Side-chain substitutions in an antibody against an ArsR-type protein

A phenylalanine on a helix, flanked by a lysine and a serine, is the most distinctive residue of this site on a bacterial HTH arsR-type domain-containing protein. The site also takes in strands and polar loops, and the binder is an antibody Fv.

Target sequence: MSMQPGDETESTPHRHPPRSASGQPPASAMERTAQLFRALGDTPRLRLLHLLLEGEWCVSELVATTGEKFSTMSQRLRILRSEGLVNRRRDGNHIFYSLQDQHVADLIRTAVAHAMELESVDVPIDPNTDAD

Starting design: VH: QVQLQQSDAELVKPGASVKISCKASGYTFTSHLMHWVKQKPEQGLEWIGYILLSSGITKYNEKFKGKATLTADKSSSTAYMQLNSLTSEDSAVYFCKMPPFDYWGQGTTLTVSS VL: DIVMTQSQKFMSTSLGNRVSVTCKASQNVDKGLAWFQQKPGQSPKTLIYSSDLRASGVPDRFTGSGSGTDFTLTINNVQSEDLAEYFCQQYDDVLETFGGGTKLEIK

The two are predicted to dock like this:
Amino acid sequence: MSMQPGDETESTPHRHPPRSASGQPPASAMERTAQLFRALGDTPRLRLLHLLLEGEWCVSELVATTGEKFSTMSQRLRILRSEGLVNRRRDGNHIFYSLQDQHVADLIRTAVAHAMELESVDVPIDPNTDAD
Amino acid sequence: QVQLQQSDAELVKPGASVKISCKASGYTFTSHLMHWVKQKPEQGLEWIGYILLSSGITKYNEKFKGKATLTADKSSSTAYMQLNSLTSEDSAVYFCKMPPFDYWGQGTTLTVSS
Amino acid sequence: DIVMTQSQKFMSTSLGNRVSVTCKASQNVDKGLAWFQQKPGQSPKTLIYSSDLRASGVPDRFTGSGSGTDFTLTINNVQSEDLAEYFCQQYDDVLETFGGGTKLEIK
């Protein structure tokens, strides 16, 4: 029984098996993803997002931890919220910030972990001469 | 309801040390930051410093470095302020307060008298 | 340090009047400014934060305004329970500082 209707018997000289295009995200999702990574391309924003891995924070606690001015921290949080990276929750006089969702948390955690792996490689820069 | 409960008034001799406590209860368990403020009659309010309850990170007003030491027990949501080498200038009411700016403790009166 | 100045040490007014308490910062503190009320024998109570946001449970006759260096607390329709001292505080810088206070008397 031949269940290979897409049997690439066309054994083209290029030897490339067909790639599935059915799983491609819409162009708008790719554009939004690119914007998301541009928003993350800022060390103070990444540090802030990394702190938020620990849970909800108010602006004063973030100021205390980072040593930055309250107005600077508030503006940074506003930007991150507009980019869909953090949530704001009001409870009476208290305003708390947290990561938008688990996807953002996983993204930050994975990116930082990968970066830390790169830093732990104590290999002289000159290994570019490595003949491999 | 949120409450910051401070320890009782203290009457101490010059040269002694005192440790004032501030216990947070109620909804404030989500807050990790505690500030301390000194108030003397006719001298207004003076910020001493803060402690982040979760990590123990502190920041002090330069005037109180060496005078005040801030500590915390996050499991009991209690902050502490120790005042050393007491003099009459340390006689005041001391408040703890918790951002975001809503909650003040009831105050602890310290009297330093020979 | 950022010096907070309340030039009016005492103010006197009558019930129902409108009064304004001023506060000036020696440096730009943006909107990192709070107002406190302290009644005799009591701990301070937060009235306004972020320059113009009322704290929970504070009557709407209390309003705050200003940004940068010049700030105002306005009390409309003054009531007898408004007899108190009013302090401003900046929290934009980590070294927080307080104004000297303004005592409001009601005749």

All structures and outcomes here are predictions from a model, and none has been tested by experiment. Binder residues carry H: for the heavy chain or L: for the light chain, target residues have no prefix, and numbering runs sequentially along each chain. Each trial is compared with the parent, the best design so far.

Trial 1. H:F29R with L:A55L is predicted to be a large improvement on the parent. The starting design has no reliable placement on the target, so there are no old contacts to compare. Now H:R29, in CDR-H1, forms a salt bridge with E61 and rests against F96, while L:L55, in CDR-L2, lies against N93. Arginine plausibly suits this spot by offering both a positive charge and a long surface for packing, though neither substitution is tested alone. Both are carried forward.

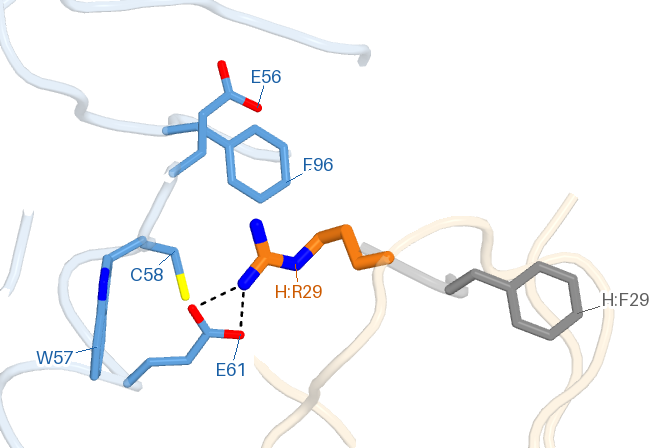
H:F29R is shown with the old side chain in gray, the new one in orange and target residues, including E61 and F96, in blue. In every panel, a dashed line is a polar contact in that particular model; the discussion ignores those that don't recur across predictions.

Trial 2. The call for H:P99V is that predicted binding is down. In CDR-H3, the proline sits against S60, whereas valine only grazes S60 and H94. H:D102 gains a hydrogen bond to H94, but H:Y50 loses its bond to the A64 backbone, and the packing of H:L52 against E61 and H:Y103 against H94 disappears. Such scattered losses suggest that proline's rigid ring helps position the wider interface. The proline stays.

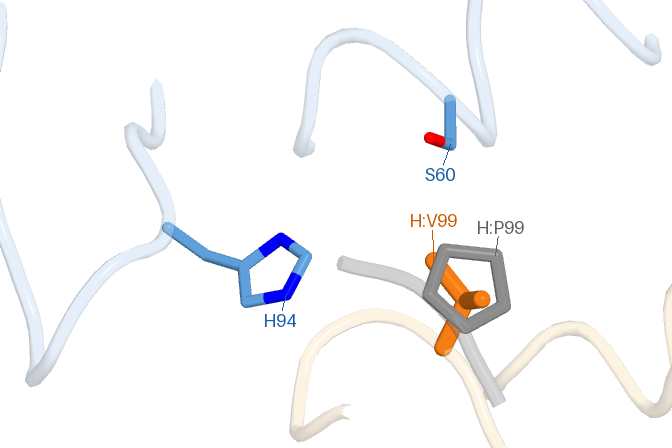
H:P99V is shown with target residues S60 and H94.

Trial 3. With L:Y91F in place, the binder is expected to roughly match the parent. Either ring at this CDR-L3 position lies against F70, so the tyrosine hydroxyl appears dispensable. The parent keeps its tyrosine.

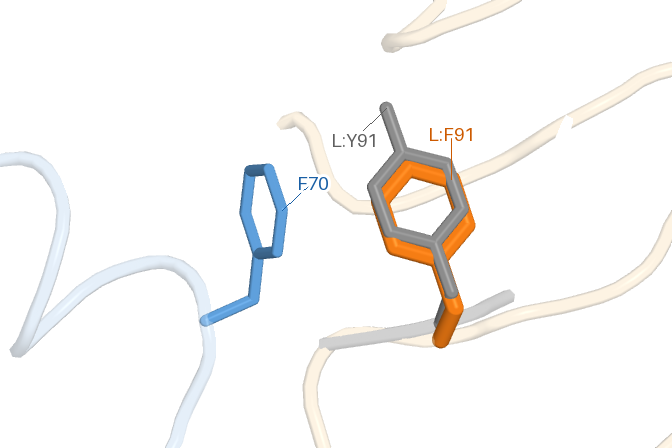
L:Y91F is shown beside target residue F70.

Trial 4. The combination of H:Y27H, H:D102T and L:Y49E is computed to be a regression from the parent. Beforehand, H:D102 in CDR-H3 hydrogen-bonds to N93, H:Y27 in CDR-H1 brushes E61, and the framework residue L:Y49 brushes R90 and N93. None of their replacements keeps a lasting contact, and the backbone bond from L:S56 to N93 also goes, although H:P100 now meets C58. Losing two hydrogen bonds to N93 is a plausible cause, but the three substitutions cannot be separated. None is kept.

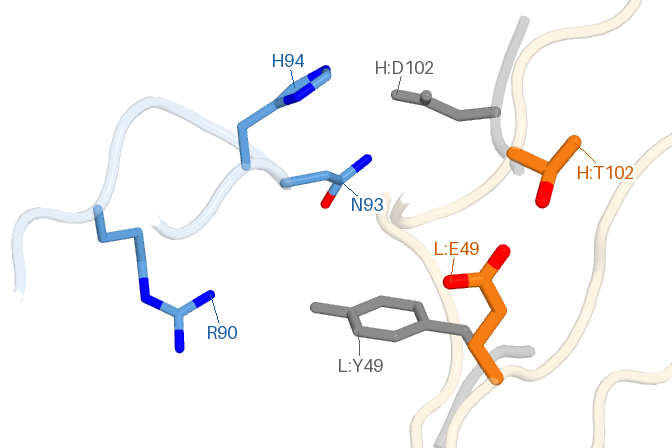
H:D102T and L:Y49E are shown with target residues R90, N93 and H94.

Trial 5. For L:Y91R, modelled binding is sharply down. The tyrosine meets F70, but with arginine the binder can no longer be placed reliably at all. A likely reason is that a flexible, charged side chain is a poor replacement for a ring against this hydrophobic residue. The parent is unchanged.

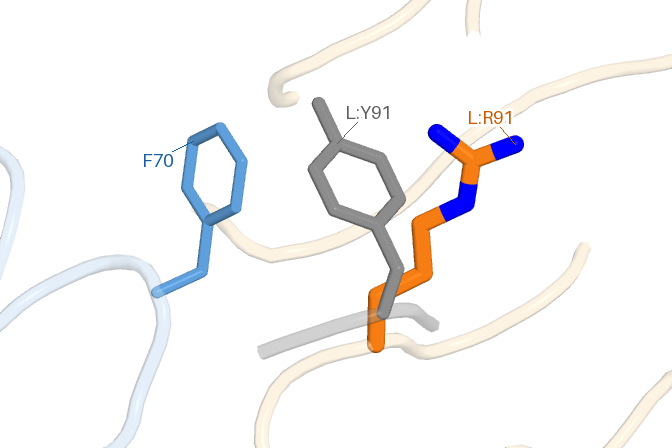
L:Y91R is laid onto the parent's pose, beside target residue F70.

Trial 6. Carrying L:L53E, L:S56I and L:Y91F, the binder is predicted to outperform the parent. In CDR-L2, L:I56 keeps the backbone hydrogen bond that serine makes to N93, and its larger, branched side chain adds packing against G92 and N93. Neither L:L53 nor L:E53 holds a contact with the target, and L:F91 meets F70 as the tyrosine does. Since L:Y91F alone is about neutral, the isoleucine is the most visible explanation, but an indirect effect of L:E53 cannot be excluded. All three are carried forward.

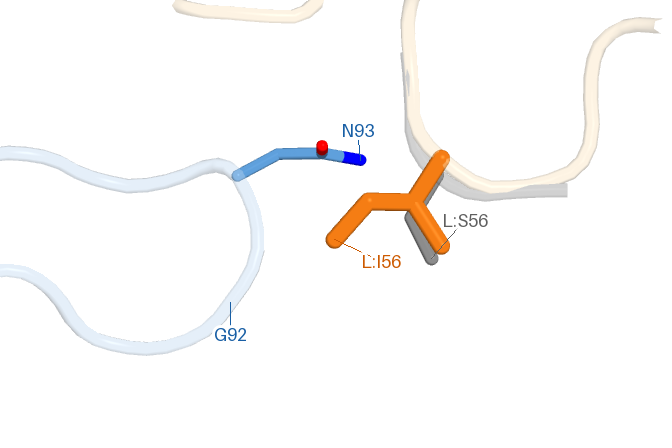
L:S56I is shown with target residues G92 and N93.

Trial 7. H:F101M amounts to essentially no predicted change from the parent. The CDR-H3 phenylalanine rests against N93 and H94, which methionine only skims. H:D102 gains a hydrogen bond to N93, while H:R29 loses one to the E56 backbone. These shifts may offset each other, and the ring's packing does not seem essential. The methionine is not adopted.

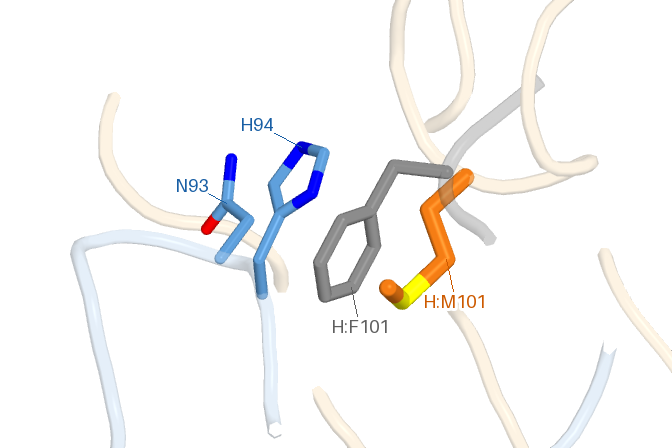
H:F101M is shown with target residues N93 and H94.

Trial 8. The call for L:Y49I is that computed binding is about flat. In this parent the tyrosine makes only glancing contact with S60 and F70, and isoleucine makes none that persists. At N93, packing by H:P100 replaces packing by H:F101, and H:D102 adds a hydrogen bond. There seems to be little to lose at L:49 in this arrangement, and the tyrosine stays.

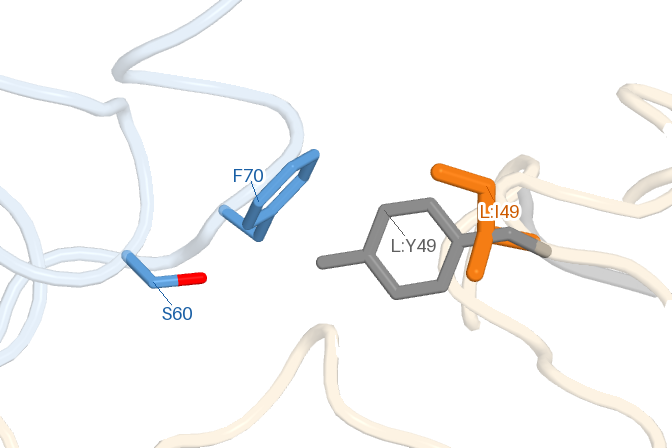
L:Y49I is shown with target residues S60 and F70.

Trial 9. With H:F101Y in place, the binder is expected to outperform the parent. Unlike the phenylalanine, which lies against N93 and H94, the tyrosine has no stable contact with the target. Its neighbours engage instead: H:P100 and H:D102 both gain packing against N93, and H:D102 hydrogen-bonds to it. Meanwhile, the bonds from H:R29 to the E56 backbone and from H:Y103 to H94 are lost. The benefit may come from how CDR-H3 settles, but similar shifts accompany the neutral results of trials 7 and 8, so the contacts do not fully explain it. H:Y101 is carried forward.

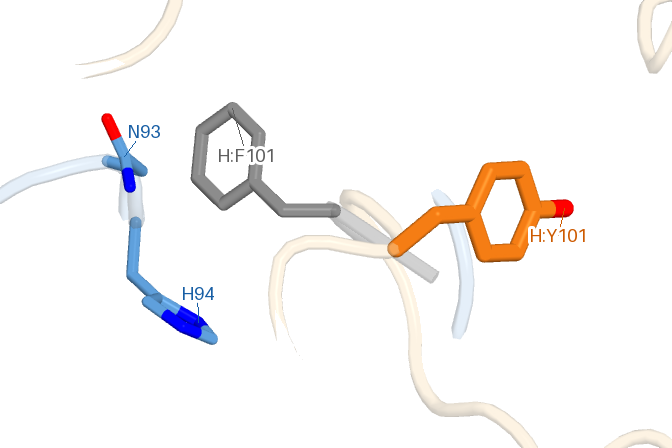
H:F101Y is shown with target residues N93 and H94.

Trial 10. H:Y50I with H:D102L is modelled as a large regression from the parent. In CDR-H2, isoleucine still touches A64 but has no hydroxyl to bond with its backbone. H:D102 both packs against and hydrogen-bonds to N93 and H94, and leucine does neither. Elsewhere, the bonds from H:S31 to E61 and L:Y49 to S60 vanish, as does the contact of H:P100 with N93. New packing of H:L52 against E61 and H:Y101 against H94 apparently cannot replace so much polar bonding, though either substitution could be the main cause. Both are dropped.

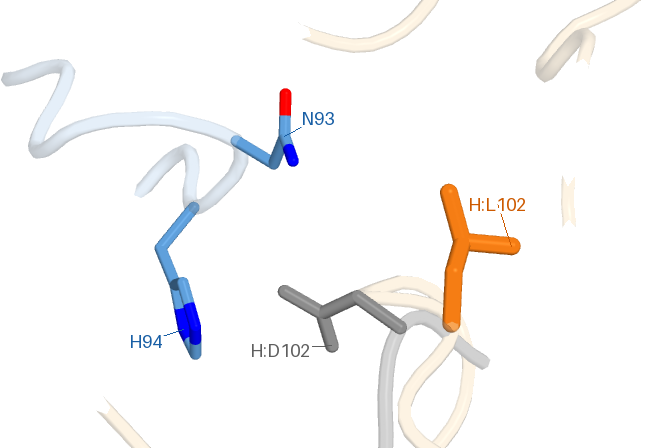
H:D102L is shown with target residues N93 and H94.

Trial 11. For H:L52T with L:Y49Q, predicted binding is far down. In the current parent L:Y49 hydrogen-bonds to S60, whereas glutamine merely grazes N93. In CDR-H2, the leucine's faint contacts with E61 and T65 become a faint threonine contact with A64. E61 also loses its bond from H:S31 and its packing from H:L33, and H:P100 leaves N93. L:Y49 may matter more now than in trial 8, where it has no such bond to lose, but H:L52T could also be responsible. The parent stands.

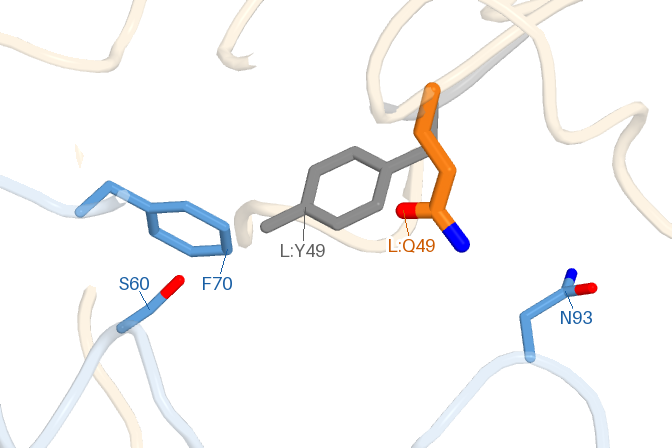
L:Y49Q is shown with target residues S60, F70 and N93.

Trial 12. Given H:Y27L, H:S31N and H:L52F, the binder is computed to underperform the parent. H:27 has no lasting contact before or after. In CDR-H1, the serine's hydrogen bond to E61 gives way to a light touch from asparagine. H:F52 fits against E61 and A64 more closely than the leucine, but H:I57 loses its contact with T65. The added packing seems not to repay these losses, and none of the three is kept.

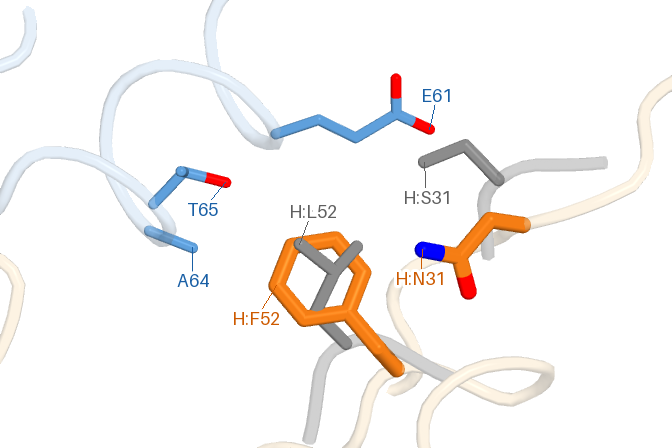
H:L52F and H:S31N are shown with target residues E61, A64 and T65.

Trial 13. L:Y49L with L:F91W is predicted to be a large step back from the parent. Leucine cannot make the tyrosine's hydrogen bond to S60 and holds no other contact. Tryptophan still lies against F70, but H:L33 leaves E61, and H:D102 loses its packing against N93 and its bond to H94. The missing bond, the bulkier ring or both may shift the binder on the site. Neither substitution is retained.

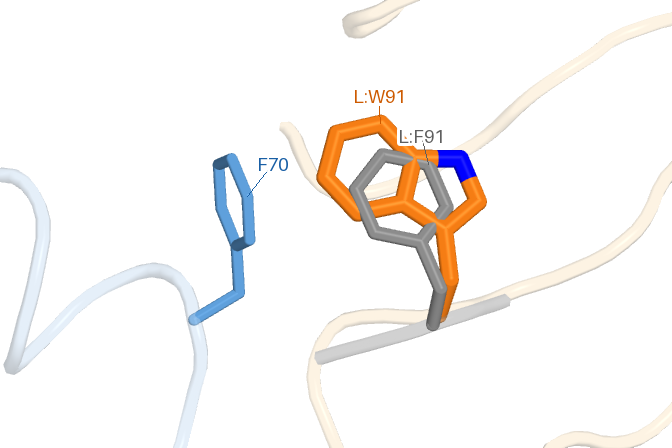
L:F91W is shown beside target residue F70.

Trial 14. The call for L:D30N with L:D92H is that expected binding is steeply down. In CDR-L1, asparagine meets S71 just as the aspartate does. In CDR-L3, histidine keeps the packing against K69 and the backbone-to-backbone bond with F70, but loses the aspartate's hydrogen bonds to the side chain and backbone of S71. A new salt bridge from L:D93 to K69 and packing of H:L52 against E61 do not compensate. The bonds to S71 are the likeliest cost, although removing two negative charges near a lysine may also count. Both aspartates stay.

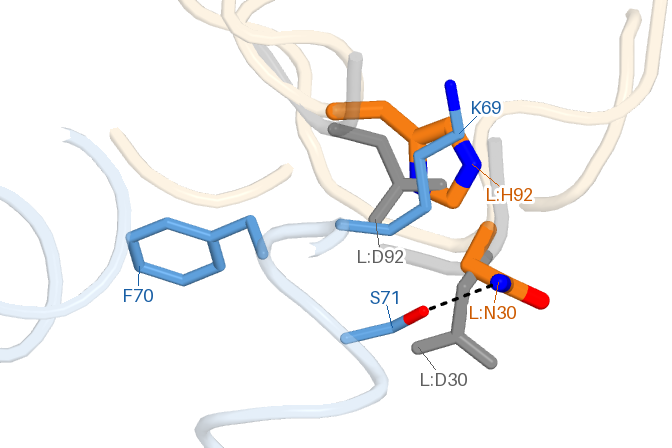
L:D92H and L:D30N are shown with target residues K69, F70 and S71.

Trial 15. With H:L33P, H:P100L and L:D93G in place, the binder is predicted to underperform the parent. H:L33 in CDR-H1 spans S60, E61 and A64, whereas proline reaches only S60. H:L100 still meets H94 and trades packing against N93 for a backbone hydrogen bond, while L:G93 gives up a marginal contact with K69. H:H32 gains contacts with C58 and S60, but the H:R29 salt bridge to E61 breaks, H:S31 now packs against E61 without bonding, and H:Y50 loses its bond to A64. A looser hold on this helix is a reasonable explanation, though no substitution is isolated. All three are dropped.

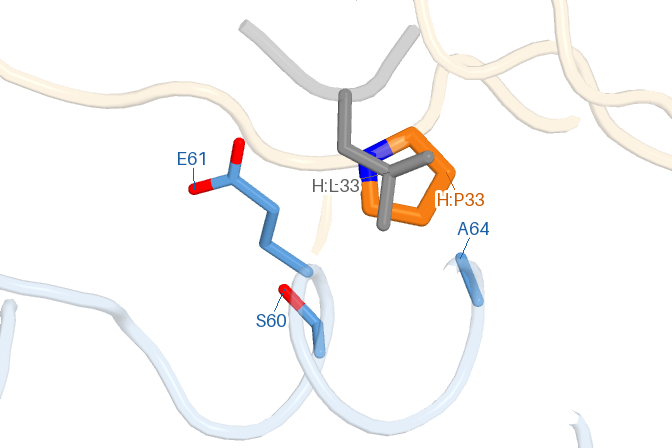
H:L33P is shown with target residues S60, E61 and A64.

The best design overall comes from trial 9 and carries H:F29R, H:F101Y, L:L53E, L:A55L, L:S56I and L:Y91F. It is predicted to bind far better than the starting design, and its interface is modelled with confidence.

Final design: VH: QVQLQQSDAELVKPGASVKISCKASGYTRTSHLMHWVKQKPEQGLEWIGYILLSSGITKYNEKFKGKATLTADKSSSTAYMQLNSLTSEDSAVYFCKMPPYDYWGQGTTLTVSS VL: DIVMTQSQKFMSTSLGNRVSVTCKASQNVDKGLAWFQQKPGQSPKTLIYSSDERLIGVPDRFTGSGSGTDFTLTINNVQSEDLAEYFCQQFDDVLETFGGGTKLEIK

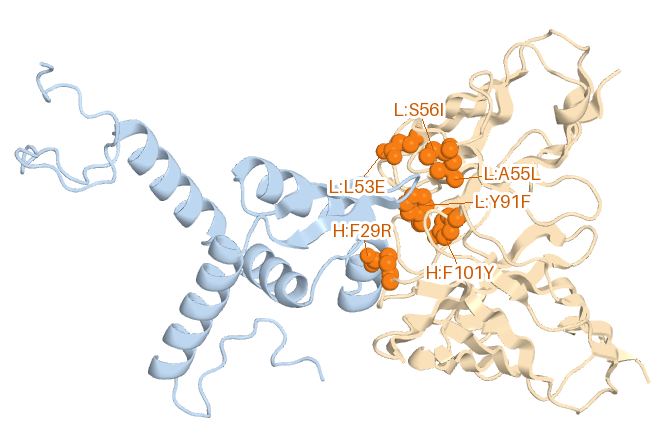
The final complex is shown with the target in pale blue, the binder in pale orange and the side chains that differ from the start as orange spheres.

The predictions favor a binder that holds three patches. Along the helix from S60 to T65, they favor arginine at H:29 and serine at H:31 as partners for E61, tyrosines at H:50 and L:49 to bond with the A64 backbone and S60, and nonpolar packing from H:L33, H:I57 and H:P99. Around G92, N93 and H94, they favor a hydrogen-bonding aspartate at H:102 alongside packing from H:P100, L:L55 and L:I56, with H:Y101 apparently helping indirectly. At F70 and S71, they favor phenylalanine or tyrosine at L:91 and aspartate at L:92, with L:D30 and L:V94 adding contacts nearby.

The clearest things to avoid, each modelled alone, are arginine at L:91 and valine at H:99. Less certainly, because the substitutions come in groups, the predictions also disfavor giving up hydrogen bonds to S60, E61, A64, S71, N93 or H94 by replacing the side chains that make them, even in exchange for more packing.